# Substitutions in a Minibinder Against a Halapricum Acetyltransferase

The target is an acetyltransferase of the GNAT family from Halapricum; the sequence used may be one domain of it.

Target sequence: MEVTIRDAEPEDASSLDVLRAQALKMTFEDEYDRQTVGDLVATVDEELPNWIDDDRYLVAVAETEVTPVSYAVFDRKNGTILSIVTSPDYEREGFGSAILAHVETAANEHGHESLSAVAPRSALAFFEACGFETAGTAEWHGLPGVRLEKSI

Starting binder sequence: GRRRRFSRRTRRFLRRLQRAAKRFLRRLLERAEEFGDPELAFIARALLKALDRATDERSIIRNIRFFAEFIVQYGDELAELFFDEQ

The predicted pose of the binder on its target:
């Protein structure tokens, strides 16, 4: 399946909100109650429309001819990945790693020598497969999380 | 080329699906706000905005797929909202 990666436009925000809500529900519905999942859906990446309009942030979208399948938010100033979201239906297709490679290119162009992220524990295997190492514990939206770093 | 063109019959069908999905989502949004379910209200608004912006057949198909996945993922919540009158 072919994908292309591009910068998000303001018109994408609603479709990316839907993608994120589906991914959050599928990831957390078996671990947390309905209220907790609802709070995540309402608050995770709530700034997405502002990030799309702000040159400080890279919001990248991976999409097929039919649908977006992944997006990432990168803070160019701090060298921090604020979010990577991949459709649960496409997790083994390499789209998350492809959009991470795109972010790494942008980080190198901005002069960063490393990337950092804070992610829920459920995402640890994905980040490790992409070359990140744990750098400590942290909270991710009030849930248990890990701090991650990768030299680039 | 590699671009696929849809027949007039298919385009008409897709737009009918789009209209039906929007009618359902408007009812859902009204009920979610009345019931006080912010998660369902958030998703209904996002889907409505995405469907309103869909102007070509590929974007209509994309957003109908999201709508169908939403129905599957939120089936219990939707049943509660429409059948457990509170």
């Amino acid at each position: 399946m072919e994908v292309t990666i591009r910068d998000a436009e303001p018109e994408d925000a609603s479709s990316l909100d839907v993608l994120r809500a589906q991914a959050l529900k599928m990831t957390f519905e078996d671990e947390y109650d309905r209220q907790t999942v609802g709070d995540l859906v309402a608050t995770v990446d709530e700034e997405l429309p502002n990030w799309i309009d702000d040159d400080r942030y890279l919001v990248a979208v991976a999409e097929t001819e039919v649908t977006p399948v992944s997006y990432a938010v990168f803070d160019r100033k701090n060298g921090t990945i604020l979010s990577i979201v991949t459709s649960p239906d496409y997790e083994r297709e390499g789209f998350g790693s492809a959009i991470l490679a795109h972010v790494e290119t942008a980080a190198n162009e901005h002069g960063h020598e490393s990337l950092s992220a804070v992610a829920p524990r459920s995402a640890l295997a994905f980040f490790e497969a992409c070359g990140f190492e744990t750098a400590g514990t942290a909270e991710w939206h009030g849930l248990p999380g890990v701090r991650l770093e990768k030299s680039i | 080329g590699r671009r696929r063109r849809f027949s007039r019959r298919t385009r008409r069908f897709l737009r009918r699906l789009q209209r039906a999905a929007k009618r359902f989502l408007r009812r859902l949004l009204e009920r979610a706000e009345e019931f006080g379910d912010p998660e369902l209200a958030f998703i209904a608004r996002a889907l409505l905005k995405a469907l309103d912006r869909a102007t070509d057949e590929r974007s209509i198909i994309r957003n109908i797929r999201f709508f169908a996945e939403f129905i599957v993922q939120y089936g219990d919540e939707l049943a509660e909202l429409f059948f457990d009158e509170q």

Every structure here, and every verdict on binding drawn from it, was computed; nothing was measured at the bench.

## Step 1: R2Y + A50T

The first step changed two binder residues. Arg2, in a loop near the binder's start, made only slight contact with the target's Glu65. Ala50, in helix 2, sat against the target's Ser14.

The pair was strongly favored by the calculation, a large predicted gain, and both substitutions were carried forward.

Tyr2 still only grazed Glu65. Thr50 lay against both Ser14 and Ser15, and its extra bulk and hydroxyl plausibly suit that small, polar surface. Elsewhere, the binder's Glu39 gained a salt bridge with the target's Arg34, and its Arg65 a hydrogen bond to Tyr90. The two substitutions were not tested apart, so neither can claim the gain.

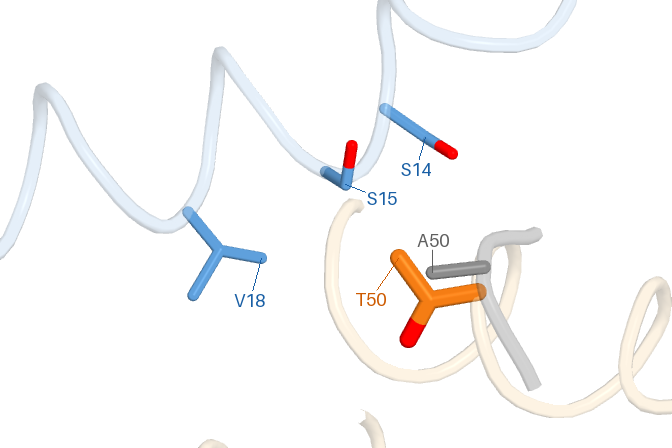
A50T beside the target's Ser14, Ser15 and Val18, with the old side chain in gray, the new one in orange and the target's residues in blue. These views use one predicted model apiece and draw its polar contacts as dashes; the discussion ignores those that don't recur across predictions.

## Step 2: D37Y + K49H + Q73M

Three binder positions changed. Asp37, in the loop before helix 2, formed a salt bridge with the target's Arg34. Lys49, in helix 2, rested on Ser14. Gln73, in helix 3, lay against Gln22 and Lys25, and its side chain hydrogen-bonded to the backbone of Gln22.

The trio scored below the running best, so the design from Step 1 stayed in place.

Tyr37 still covered Arg34 but had no charge to pair with it. His49 gained a hydrogen bond to Ser14, while Met73 kept the packing and lost the hydrogen bond. Glu39 also gave up its salt bridge with Arg34, though the binder's Glu80 formed one. A likely reason for the predicted loss is that neutral side chains replaced a charged and a polar partner.

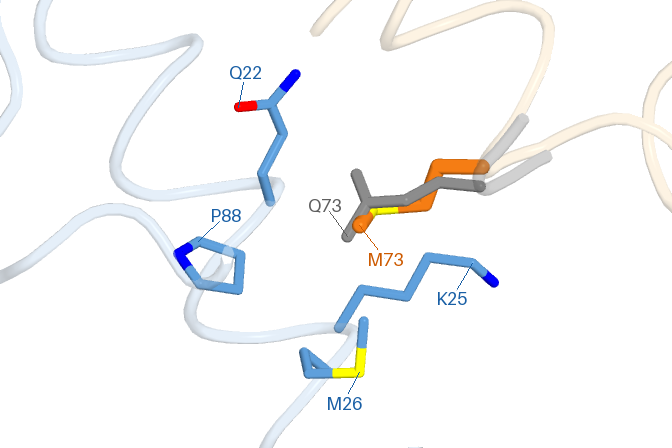
Q73M, shown with the target's Gln22, Lys25, Met26 and Pro88.

## Step 3: F42Y + F66L

Both substitutions altered binder phenylalanines. Phe42, in helix 2, was buried against the target's Asp17, Ala21, Val41 and Ala42. Phe66, in helix 3, sat against Ser15, Val18 and Pro68.

In silico, this variant underperformed by a wide margin, and neither change was kept.

The model could not place it on the target with confidence, so there are no new contacts to interpret. Tyrosine adds a polar hydroxyl and leucine lacks an aromatic ring; either could weaken a greasy contact, but the result does not separate them.

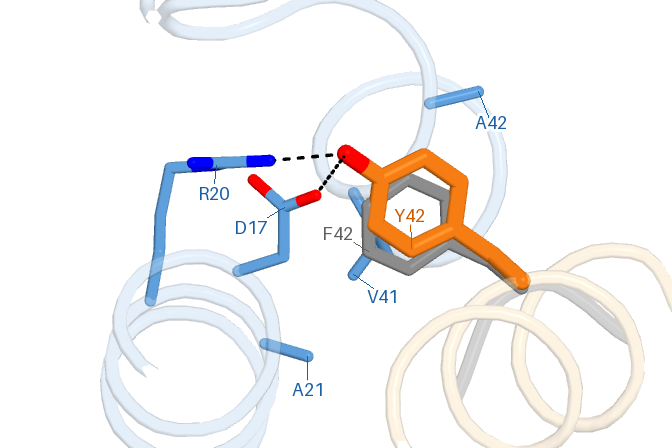
F42Y, shown with the target's Asp17, Arg20, Ala21, Val41 and Ala42.

## Step 4: F42W + E69V

Phe42 was changed again, this time to a larger aromatic residue. The second substitution was in helix 3, where the binder's Glu69 lay close to the target's Asp89, two negative charges side by side.

The pair was predicted to bind far more weakly than the running best, which was left unchanged.

Again no trustworthy placement emerged. Valine would remove the like-charge clash, yet that did not rescue the design. Tryptophan may simply be too large for the space Phe42 filled, though the missing contacts leave this open.

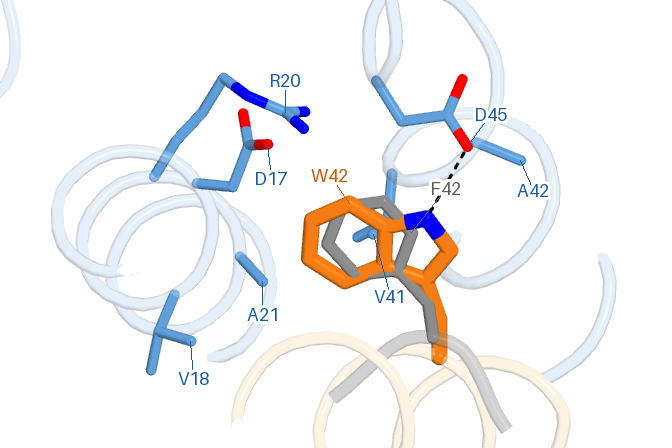
F42W, shown with the target's Asp17, Val18, Arg20, Ala21, Val41, Ala42 and Asp45.

## Step 5: F42M + R53S + F66Y

This step put a flexible, non-aromatic side chain at position 42 and a hydroxyl on the ring at position 66. It also shortened Arg53, a helix 2 residue in slight contact with the target's Glu11 and Ser14.

A large predicted loss followed, and all three substitutions were dropped.

With no reliable docked arrangement, the contacts cannot explain the result. Both phenylalanines had faced largely nonpolar surface, so losing one ring and adding polarity to the other is a reasonable suspicion, not a demonstrated cause.

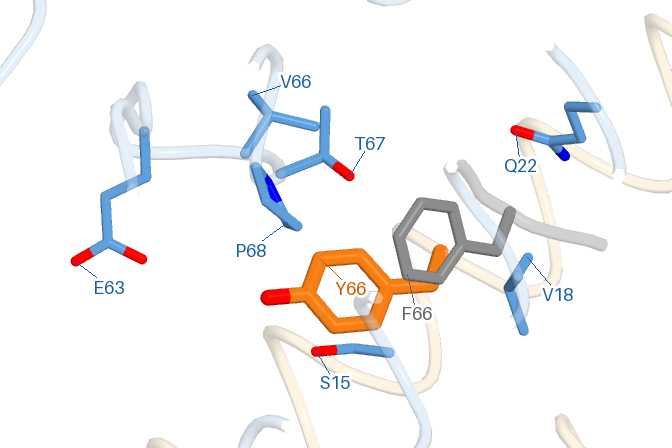
F66Y, shown with the target's Ser15, Val18, Gln22, Glu63, Val66, Thr67 and Pro68.

## Step 6: F42V + E69Y

Here Phe42 became a much smaller nonpolar residue, and Glu69, still near the target's Asp89, became a neutral aromatic one.

The calculation strongly disfavored the combination; Phe42 and Glu69 remained.

The variant's position on the target was too uncertain to read. Valine is nonpolar but covers less surface than phenylalanine, which may leave the area around Ala21 and Val41 poorly filled.

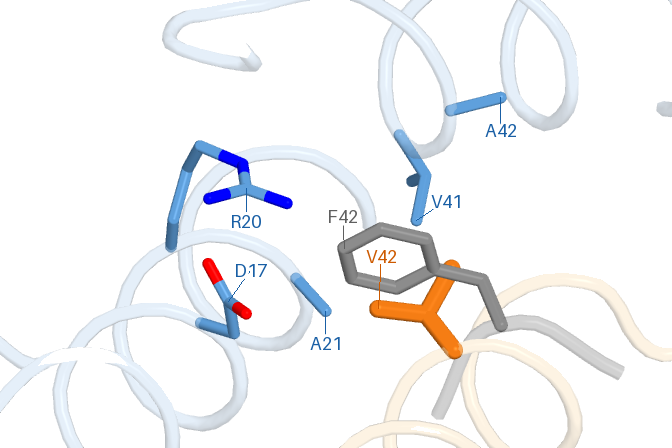
F42V, shown with the target's Asp17, Arg20, Ala21, Val41 and Ala42.

## Step 7: A46L + E77T

Ala46, in helix 2, came lightly near the target's Ser14, Asp17 and Val18. Glu77, in helix 3, made a salt bridge with Lys25, although the target's Glu29 was also close, a like-charge neighbor.

This design scored far below the running best, and neither substitution was retained.

No dependable interface was predicted. Threonine cannot replace the charge that paired with Lys25, and leucine needs more room than alanine. Either change may have contributed.

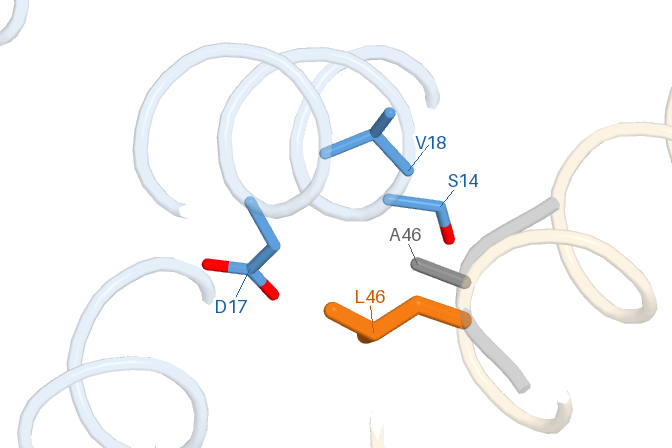
A46L, shown with the target's Ser14, Asp17 and Val18.

## Step 8: F42Y + E69A

F42Y returned with a different partner: Glu69, beside the target's Asp89, was cut back to alanine.

The result was a plain predicted loss, smaller than when F42Y accompanied F66L, and the running best held.

This time the interface could be read. Tyr42 kept all of phenylalanine's packing partners and added hydrogen bonds to Asp17 and Arg20. Ala69 made only slight contact with Gln22. Elsewhere, Glu39 traded its salt bridge with Arg34 for one with Lys25, Ile43 lost its packing on Ala21, and Arg65 lost its hydrogen bond to Tyr90. Those losses may outweigh Tyr42's new hydrogen bonds, but which substitution caused them is unknown.

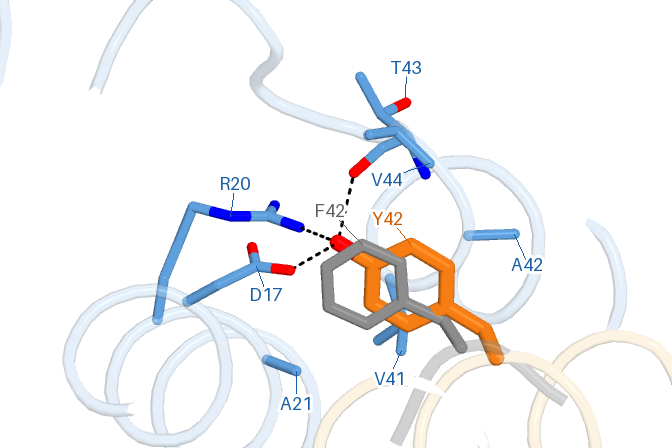
F42Y, shown with the target's Asp17, Arg20, Ala21, Val41, Ala42, Thr43 and Val44.

## Step 9: L40R + L47A + E69D

Two helix 2 leucines changed: Leu40, which grazed the target's Arg34, and Leu47, which packed against Val18. In helix 3, Glu69 was shortened but kept its negative charge near Asp89.

The trio was predicted to bind much more weakly, and none of it was carried forward.

The complex was not placed confidently. Each change has a plausible drawback: Arg40 would bring positive charge toward Arg34, Ala47 would cover less of Val18, and Asp69 would still be an acid near an acid.

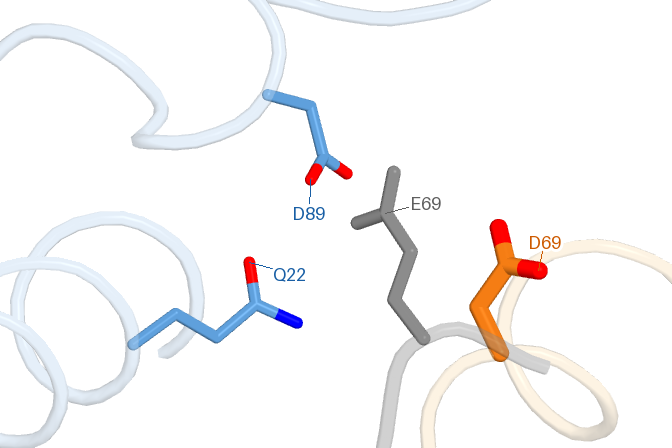
E69D, shown with the target's Gln22 and Asp89.

## Step 10: D37G + R62S

Asp37, with its salt bridge to the target's Arg34, was reduced to glycine. Arg62, in helix 3, which lay across Thr67 and Pro68, became serine.

In silico, the pair fell far short of the running best, so Asp37 and Arg62 stayed.

Gly37 held no steady contact. Ser62 hydrogen-bonded to Thr67 and to the backbone of Val66, and the binder's Arg58 gained a salt bridge with Glu65. Against this, Glu39 lost its own salt bridge with Arg34, and Phe42 lost its packing on Ala21 and Ala42. The loss of negative charge facing Arg34 is the likeliest reason, though R62S was not tested alone.

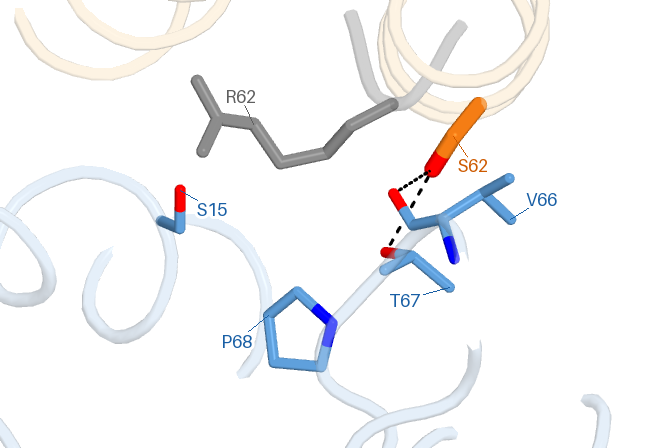
R62S, shown with the target's Ser15, Val66, Thr67 and Pro68.

## Step 11: E39D + I61V

Both substitutions were conservative. Glu39, in helix 2, formed a salt bridge with the target's Arg34; aspartate keeps the charge on a shorter side chain. Ile61, in helix 3, packed on Val66; valine is slightly smaller.

Even so, the calculation disfavored them heavily, and both were set aside.

The new interface was not predicted with confidence. Aspartate's shorter reach toward Arg34 could matter, but such a large drop from two mild changes is not really explained.

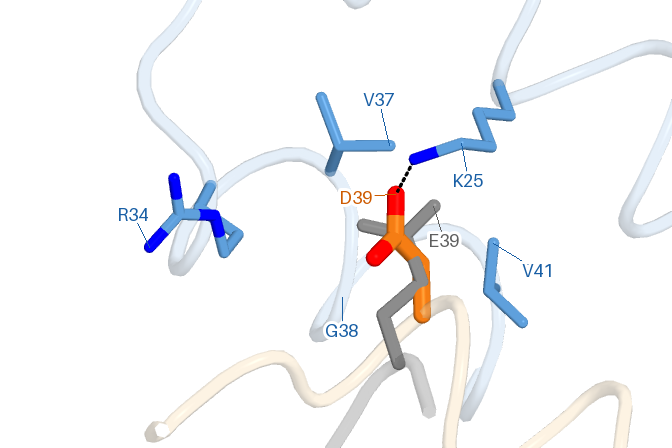
E39D, shown with the target's Lys25, Arg34, Val37, Gly38 and Val41.

## Step 12: A46I + Y74F

Ala46, close to the target's Ser14, Asp17 and Val18, was enlarged again, now to a branched residue. Tyr74, in helix 3, which packed on Lys25, lost its hydroxyl.

Another large predicted loss resulted, leaving the running best as it was.

No confident contacts were available. As with A46L, extra bulk at a close-fitting position is a fair suspect; the part played by Tyr74 is unclear.

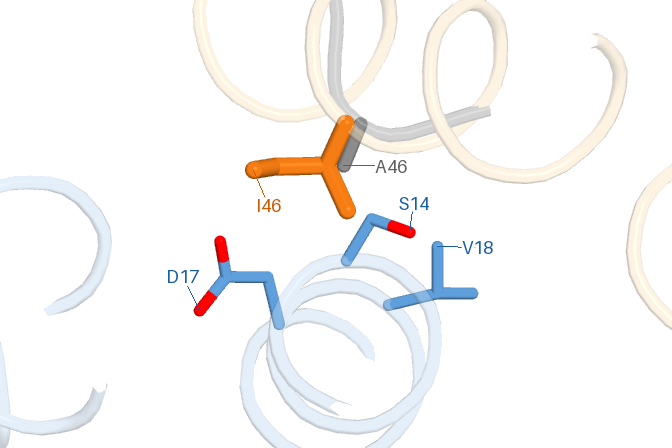
A46I, laid onto the earlier design's pose, with the target's Ser14, Asp17 and Val18.

## Step 13: L47F + K49I + R53T

Three helix 2 positions changed together: Leu47 on the target's Val18, Lys49 on Ser14, and Arg53, lightly touching Glu11 and Ser14.

The variant underperformed in silico by a plain margin and was not adopted.

Phe47 and Ile49 kept their predecessors' packing partners, while Thr53 had no steady contact. Farther away, Arg65 lost its hydrogen bond to Tyr90 and Phe66 its packing on Pro68, while Glu39 came to rest on Lys25. Nonpolar Ile49 offers Ser14 no polar partner, which may be part of the cost.

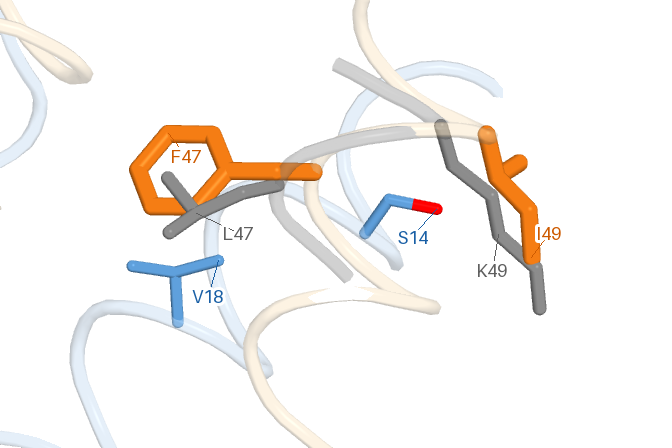
L47F and K49I, shown with the target's Ser14 and Val18.

## Step 14: R53Q + E69T

Arg53 again started from slight contact with the target's Glu11 and Ser14, and Glu69 from its like-charge position near Asp89. Both replacements were polar and uncharged.

This pair outperformed the running best by a plain margin, so both substitutions were carried forward.

Gln53 hydrogen-bonded to Ser14. Thr69 packed on Gln22 and hydrogen-bonded to Asp89. Glu39 gained a salt bridge with Lys25, and Arg58 packed on Glu65 and Val66. Thr69 probably helps by replacing a repelling charge with a neutral, polar group, although the two substitutions were not separated.

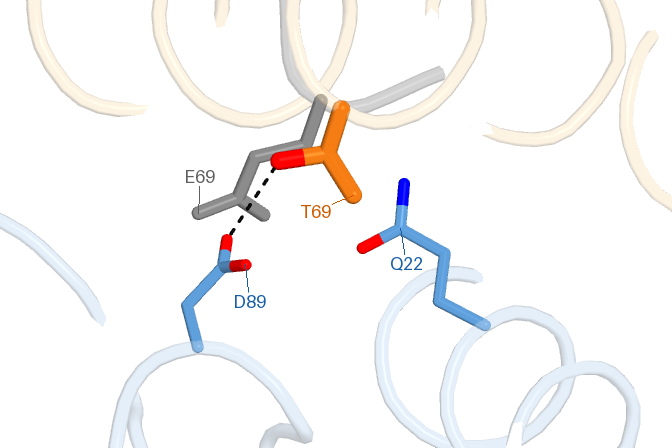
E69T, shown with the target's Gln22 and Asp89.

## Step 15: K49R + R65H + Q73H

Lys49 still rested on the target's Ser14. Arg65, in helix 3, packed on Thr67 and hydrogen-bonded to Tyr90. Gln73 lay on Gln22 and Lys25 and hydrogen-bonded to the backbone of Gln22.

The calculation favored the trio by a plain margin, and all three joined the running best.

Arg49 kept the contact with Ser14. His65 kept the hydrogen bond to Tyr90 and packed on Val66, Thr67 and Tyr90. His73 packed on Gln22, Met26, Pro88 and Asp89 and hydrogen-bonded to Asp89, while its backbone hydrogen-bonded to Lys25. Some contacts of Glu39 and Arg58 were lost. Histidine is both aromatic and polar, which may suit these mixed surfaces, but no substitution was isolated.

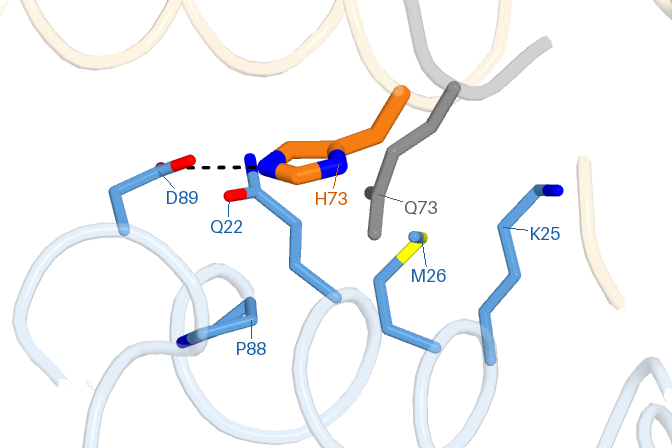
Q73H, shown with the target's Gln22, Lys25, Met26, Pro88 and Asp89.

## Step 16: E39Y + E77G

Both substitutions removed acids. Glu39 packed on the target's Arg34 and Val41 and formed a salt bridge with Arg34. Glu77 made salt bridges with Lys25 and Arg34, despite Glu29 nearby.

The design was predicted to bind far more weakly, and the running best kept both glutamates.

Tyr39 packed on Ala21, Lys25 and Val41, but Gly77 had no steady contact. Thr50 lost hydrogen bonds to Ser14 and Ser15, and His65 lost the one to Tyr90. Removing two negative charges from a basic patch probably explains much of the drop.

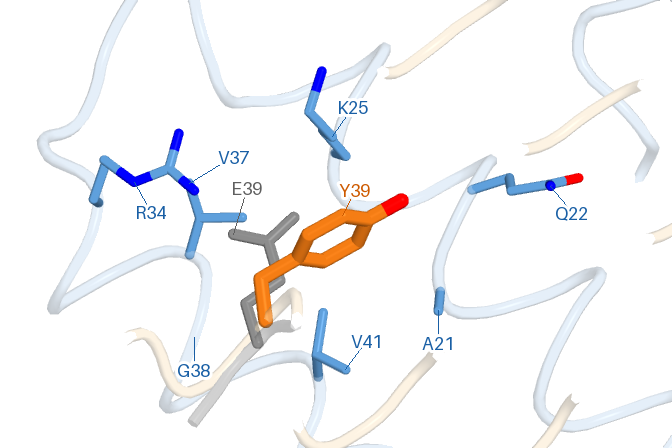
E39Y, shown with the target's Ala21, Gln22, Lys25, Arg34, Val37, Gly38 and Val41.

## The final design

The best design overall was the one from Step 15, with a large predicted gain over the start. It carries R2Y, K49R, A50T, R53Q, R65H, E69T and Q73H.

Final binder sequence: GYRRRFSRRTRRFLRRLQRAAKRFLRRLLERAEEFGDPELAFIARALLRTLDQATDERSIIRNIHFFATFIVHYGDELAELFFDEQ

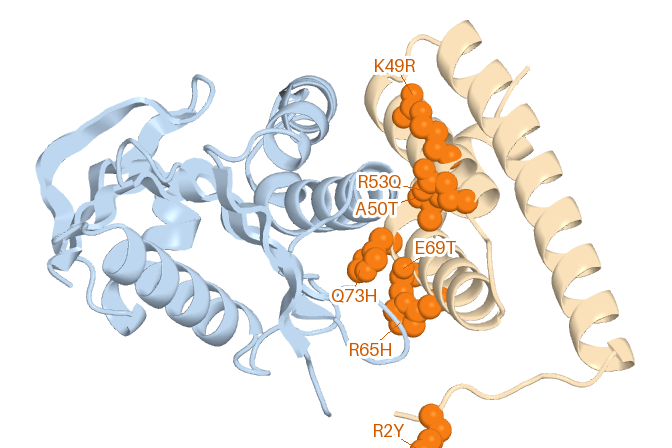
The whole final complex, with the target in pale blue, the binder in pale orange, and the side chains that differ from the start as orange spheres.

## What this target wants from a binder

The predictions favor a nonpolar core. Phe42 meets the target's Ala21, Val41 and Ala42, Phe66 meets Val18 and Pro68, and Leu47 meets Val18. Every replacement tried at these positions scored lower, though always alongside other changes. Ala46 is best kept small: both larger residues tried there were strongly disfavored, also in company.

Around that core, the target's Arg34 and Lys25 call for acids. Asp37, Glu39 and Glu77 supply them, and every design that altered one of the three lost ground. Glu39 may need its length as well as its charge, since E39D also failed to score well.

Near Ser14 and Ser15, the predictions favor Arg49, Thr50 and Gln53, side chains that can offer polar contacts. Polarity alone does not guarantee a gain, because K49H came in a losing set.

Toward Asp89 and Tyr90, they favor Thr69, His65 and His73. An acid at position 69 sits poorly beside Asp89, but removing the charge was not enough: valine, tyrosine and alanine there all appeared in losing designs, each with a change at Phe42. The pattern to avoid is trimming the aromatic core, crowding Ala46, or stripping acids from the basic patch.